# Tuning a minibinder against a Salmonella YlxR family protein

The target is a YlxR family protein from Salmonella enterica, possibly a single domain of it. The site considered here combines arginine-rich strands with neighbouring loops.

Target sequence: MMAEERQHDERSETGKPGPRRQCAGCAKRDFADDLVRVVLDPADGTLAVDLADSRFGRGAHVHASKDCMQKALRGGFAKVFKSKVEGSVESLGEQLSVRG

Starting minibinder, 90 residues: MTKKEKEERKLIIALDYLSGKYDYPDIDPTELLADVAYEVDFDIFLELFKKFKKKDREAFKKYLREEAKEKEFRNNKKDRELYEKVMKTQ

Backbone model:
């Protein structure tokens, strides 16, 4: 039993359509545009922030916050990548501050 | 890059993936398909989706089934249309 809302026409005009991802830290879903994409760098097996959304491979997504990054490093990234990961909040933060 | 150039980039990446030329890193076809589904015209997306391997199409269907567990997805007309049309594709 689904309650129908009378907002479907407004959604098509003003909605924020886009793919949703689960934050690897807090597990809450959010639009991918509001999360940081992180990939496992195949060259050295380390985590890399993908600011330009240009890196291939499986992506993990995480809120740009210390708490979410810490939680993701403790287990959430490993779940997404199905492997052990190495990294630090400091390393990820440095990559976020490099604009380009 | 402009918004139009970013959208065209996703389509180019999808076409490159279908050609078999993706050297670094390996592409995640579900993530790619989800991006293209929201960036290009729906008819173009469905034509492209049909060209993916069956394994990749099934993985994308699984992704949409997980999304459909959320009330916000089920209550959105465009999300429902995407779901219905994708599930009808072999």

Every structure and every change in binding described here is computed, not measured. Each mutant alters the binder and is compared with the baseline, the best design so far. The first baseline is the starting design, which has no reliable placement on the target.

## D28→S

Would D28→S, in a loop, make the binder hold the target any differently?

Result: Yes, more weakly, by prediction. Neither version docks convincingly, so contacts cannot explain the cost of removing this acid.

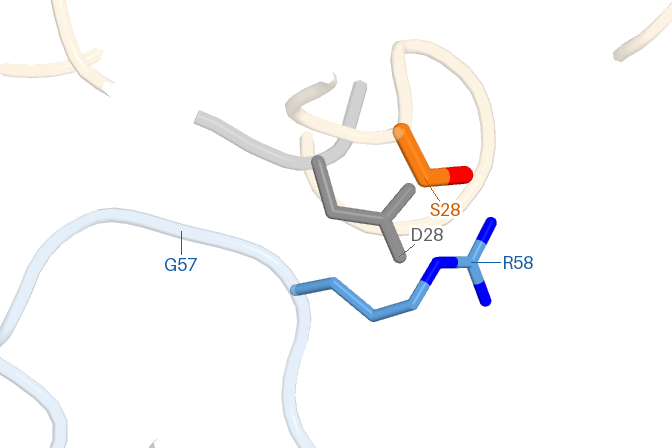
D28→S beside target G57 and R58, with the old side chain gray, the new one orange and target residues blue. Throughout, dashed lines are the polar contacts of just the one model drawn; the discussion ignores those that don't recur across predictions.

## E31→W

Does E31→W, in helix 2, sacrifice binding strength?

Result: Yes, predicted strength falls. A bulky aromatic ring replaces a negative charge that may suit this basic site, though both placements are uncertain.

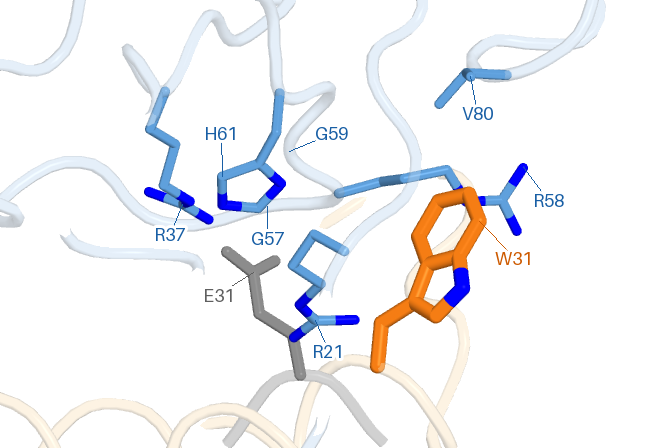
E31→W among target residues including R21, R37, R58 and H61.

## A34→H

Does A34→H, also in helix 2, damage binding?

Result: It does; modelled binding suffers. Histidine is much larger than alanine, but without a trustworthy complex, crowding is only a guess.

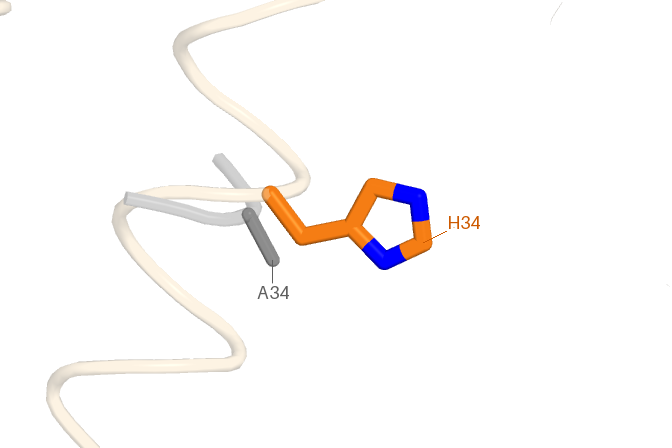
A34→H, with the old binder laid onto the new pose and no target residue near enough to draw.

## Y24→M + E67→K

Would Y24→M + E67→K change how the binder holds the target?

Result: Yes, the predicted hold is weaker. A loop loses an aromatic ring and a helix 4 charge reverses. Docking remains unresolved, and neither mutation can be blamed alone.

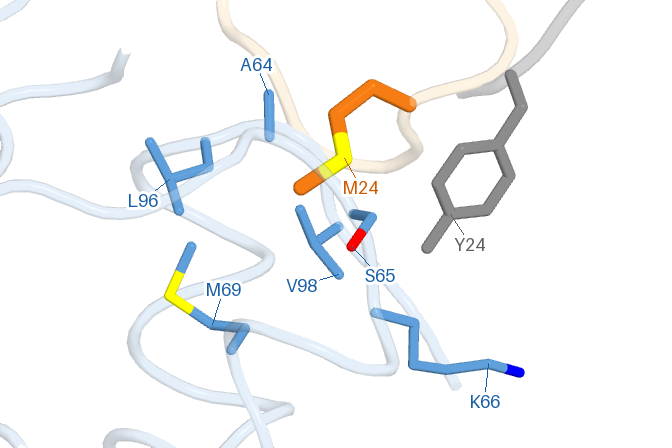
Y24→M, with the old binder laid onto the new pose, near target residues including K66, M69 and L96.

## D28→T + A34→G

Does D28→T + A34→G give up binding strength?

Result: Yes, computed strength drops. Threonine removes a loop charge and glycine may loosen helix 2, but there are no dependable contacts to test either idea against.

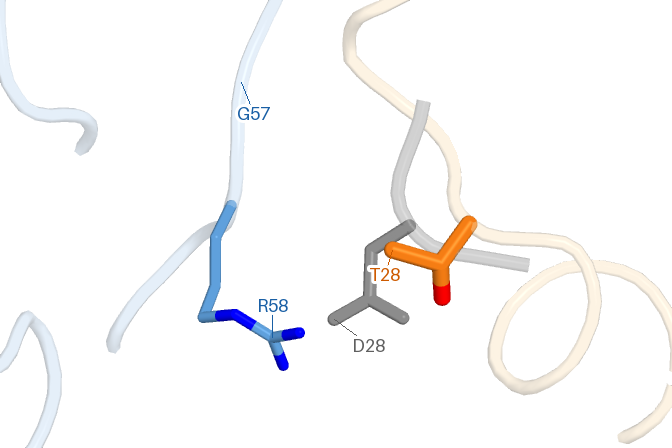
D28→T beside target G57 and R58.

## V40→I + D79→N

Is binding damaged by V40→I + D79→N?

Result: It isn't; predicted binding improves, and this mutant becomes the baseline. A credible complex now appears, with N79 in binder helix 5 hydrogen-bonding to the backbone of target K16. Unlike aspartate, asparagine can donate a side-chain hydrogen bond, which may help. Binder I40, in a loop, makes no lasting target contact, but its contribution cannot be separated out.

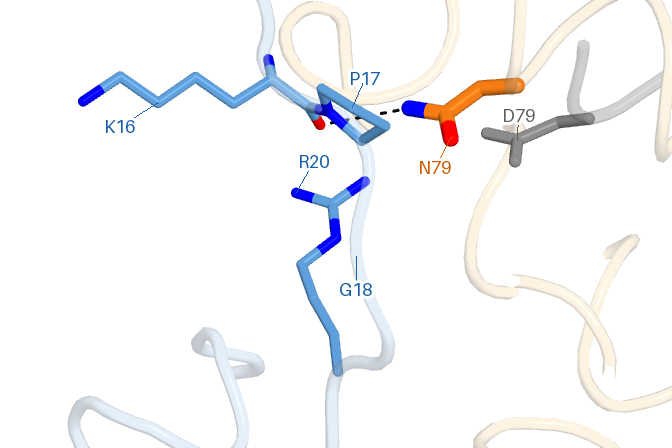
D79→N with target K16, P17, G18 and R20.

## L82→F

Would L82→F, in helix 5, bind any differently from the baseline?

Result: Yes, far more weakly in the prediction. The leucine has no consistent target contact, yet phenylalanine leaves the docking uncertain. The larger ring may disturb the binder's own packing.

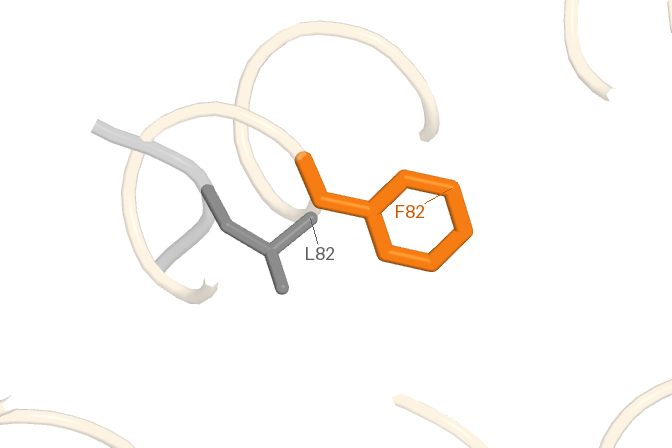
L82→F, with no target residue near enough to draw.

## D26→N + E67→D

Does D26→N + E67→D sacrifice binding strength?

Result: Yes, modelled strength is lost. In the baseline, binder loop residue D26 forms a backbone-to-backbone hydrogen bond with target R58, while binder E67 rests against target R20 and forms salt bridges with R20 and R29. The mutant has no reliable placement. Shorter reach at 67, lost charge at 26, or both could be responsible.

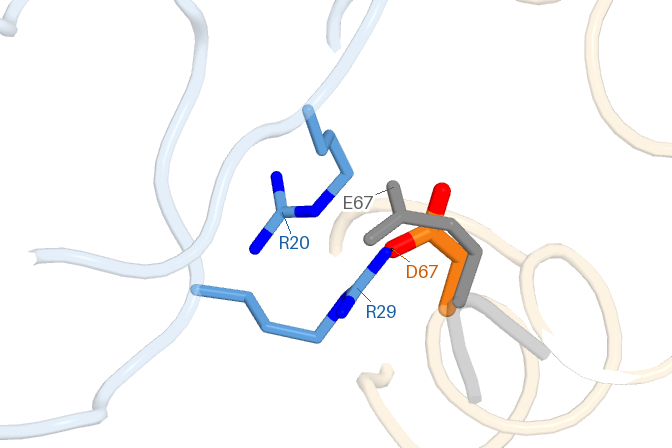
E67→D with target R20 and R29.

## A34→S

Does A34→S harm binding to the target?

Result: It doesn't; predicted binding improves, and serine is carried forward. Alanine only grazes target P19 and R21, whereas serine hydrogen-bonds to R21, although binder E31 loses its salt bridge to that arginine. A small hydroxyl group may supply what glycine lacks without the bulk of histidine.

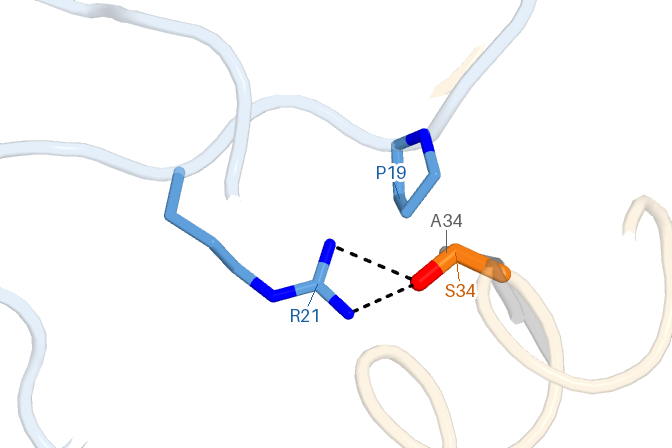
A34→S with target P19 and R21.

## E67→F

Would E67→F alter the binder's grip?

Result: Yes, the computed grip is far weaker. Glutamate lies against target R20 and pairs with the charge of R29; with phenylalanine, no dependable complex forms. A long acidic side chain seems preferred, consistent with the earlier paired mutants carrying lysine or aspartate here.

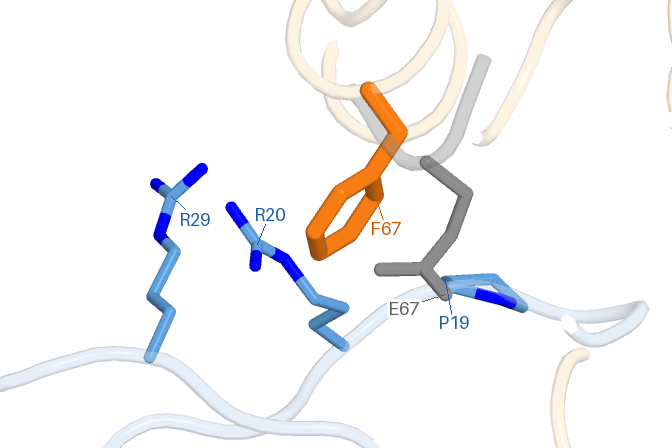
E67→F with target P19, R20 and R29.

## D26→G

Does D26→G cost binding strength?

Result: Yes, predicted strength declines. In this baseline, aspartate holds target R58 through a salt bridge and a backbone hydrogen bond, while glycine merely brushes it. Binder R9 also loses its packing against target S54. Lost charge and a floppier loop are plausible causes.

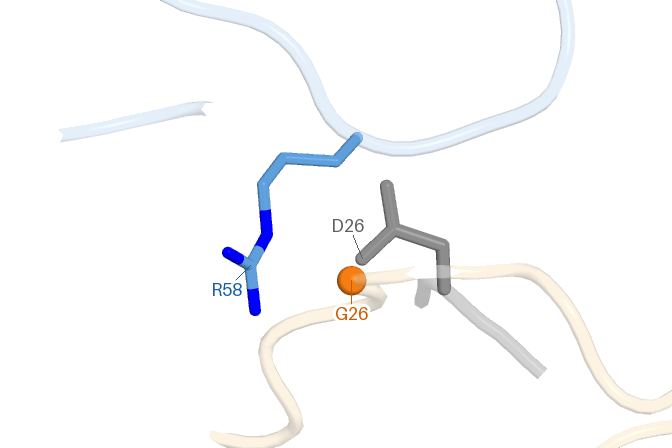
D26→G beside target R58.

## Y38→I

Does Y38→I, in helix 2, damage binding?

Result: It does; modelled binding suffers greatly. Tyrosine lies against target P17, G18 and P19, and isoleucine leaves the binder without a clear placement. A flat ring probably fits this proline-rich stretch better than a branched side chain.

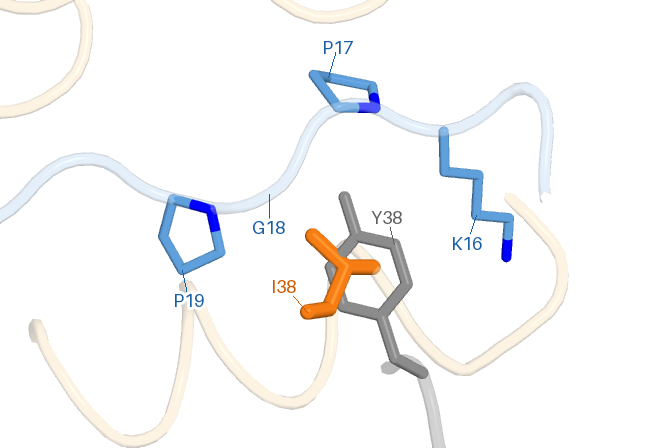
Y38→I with target K16, P17, G18 and P19.

## K6→M + S34→Q

Would K6→M + S34→Q make any difference to binding?

Result: Yes, it is predicted to be far weaker. Binder K6, in helix 1, only skims target A52, while binder S34 hydrogen-bonds to target R21. The mutant no longer docks reliably. Glutamine may be too long for serine's role, but methionine could share the blame.

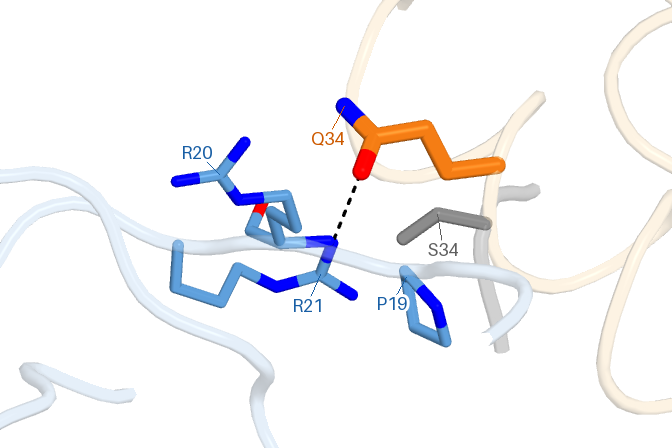
S34→Q with target P19, R20 and R21.

## D41→P + E70→Y

Does D41→P + E70→Y, both in loops, sacrifice strength?

Result: No, computed strength improves, and both mutations join the baseline. Binder E70 hardly reaches target R20, whereas tyrosine settles against target R29, a pairing that aromatic rings and arginine often favor. Binder R9, E67 and F73 gain packing against target F56, R29 and R20, respectively. Position 41 has no steady target contact either way, though proline might help by stiffening its loop.

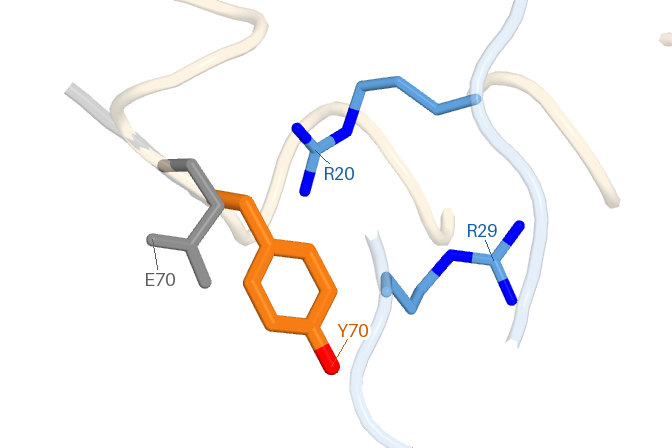
E70→Y with target R20 and R29.

## R9→H

Is binding harmed by R9→H, in helix 1?

Result: It isn't; predicted binding improves, and histidine is kept. Both residues hydrogen-bond to the backbone of target S54 and press against S54 and F56. Binder K10 now sits near the like-charged target R37, hardly an advantage, so the contacts do not explain the gain.

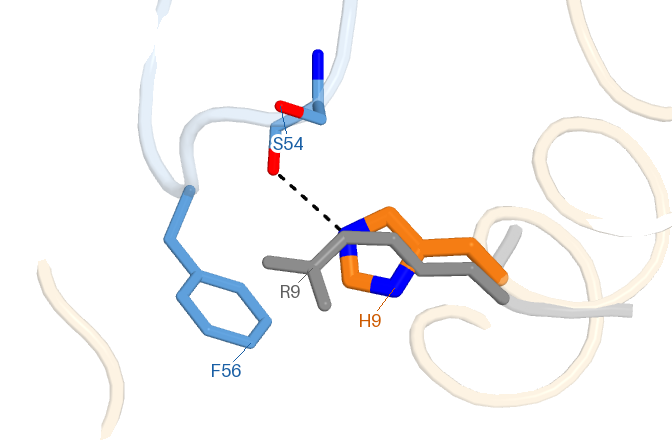
R9→H with target S54 and F56.

## A37→S

Would A37→S, in helix 2, bind differently from the baseline?

Result: Yes, far more weakly, as modelled. Neither residue steadily touches the target, yet binder M1, E67 and F73 lose their packing against target S54, R29 and R20, respectively. Serine may act indirectly by unsettling the helix.

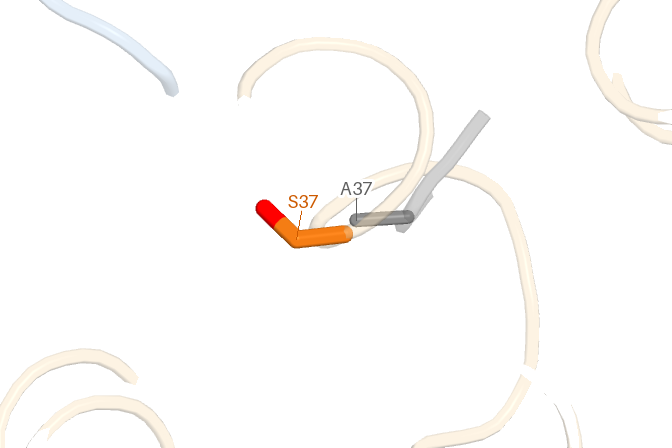
A37→S, with no target residue near enough to draw.

## L82→F on the updated baseline

Does L82→F sacrifice binding strength in this changed background?

Result: Yes, predicted strength again falls sharply. Neither side chain keeps contact with the target, but the binder shifts. Its Y70 moves from target R29 to R20, and its E72 gains a salt bridge to R20, while its M1 and E67 stop packing against target S54 and R29, respectively. Disturbed internal packing could account for both attempts.

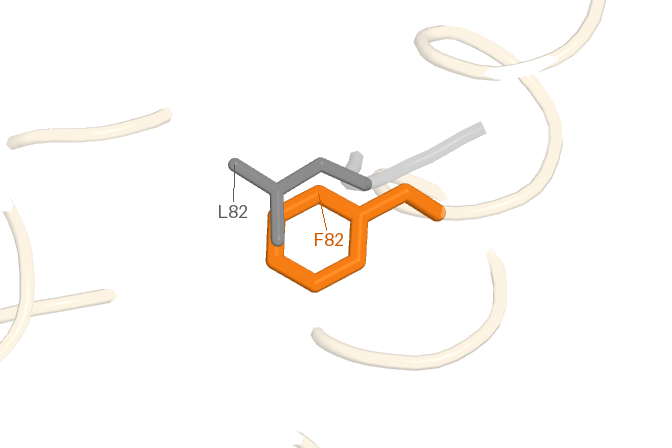
L82→F, with the old binder laid onto the new pose and no target residue near enough to draw.

## The resulting design

The best design carries R9→H + A34→S + V40→I + D41→P + E70→Y + D79→N. It is predicted to bind far better than the start, with a confidently modelled interface.

Final sequence: MTKKEKEEHKLIIALDYLSGKYDYPDIDPTELLSDVAYEIPFDIFLELFKKFKKKDREAFKKYLREEAKYKEFRNNKKNRELYEKVMKTQ

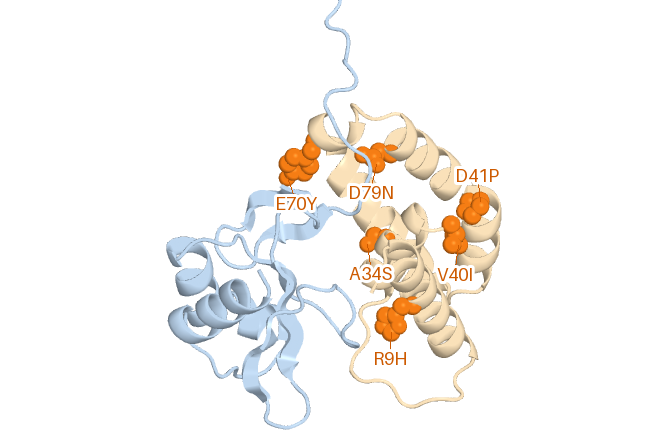
The final complex, target pale blue and binder pale orange, with side chains that differ from the start as orange spheres.

## What this target wants

The predictions favor acids facing the target's arginines: binder D26 and D28 at target R58, binder E31 at target R37, binder D35 at target R21, and the long binder E67 at target R20 and R29. They also favor a small hydrogen-bonding residue, serine, at binder position 34.

Rings supply much of the modelled packing. Binder Y38 covers target P17 to P19, binder H9 and Y24 meet target F56, and binder Y70 and F73 lie against target R29 and R20. Binder N75 and N79 add hydrogen bonds to the target's loop backbone from T14 to K16. Y70 and N79 each arrive with a partner mutation, so their individual value remains uncertain.

The predictions argue against removing the acids at binder positions 26, 28, 31 and 67, putting bulk at 34, or trading the ring at 38 for isoleucine. They also favor keeping binder A37 and L82, where the substitutions tried are costly even without steady target contact.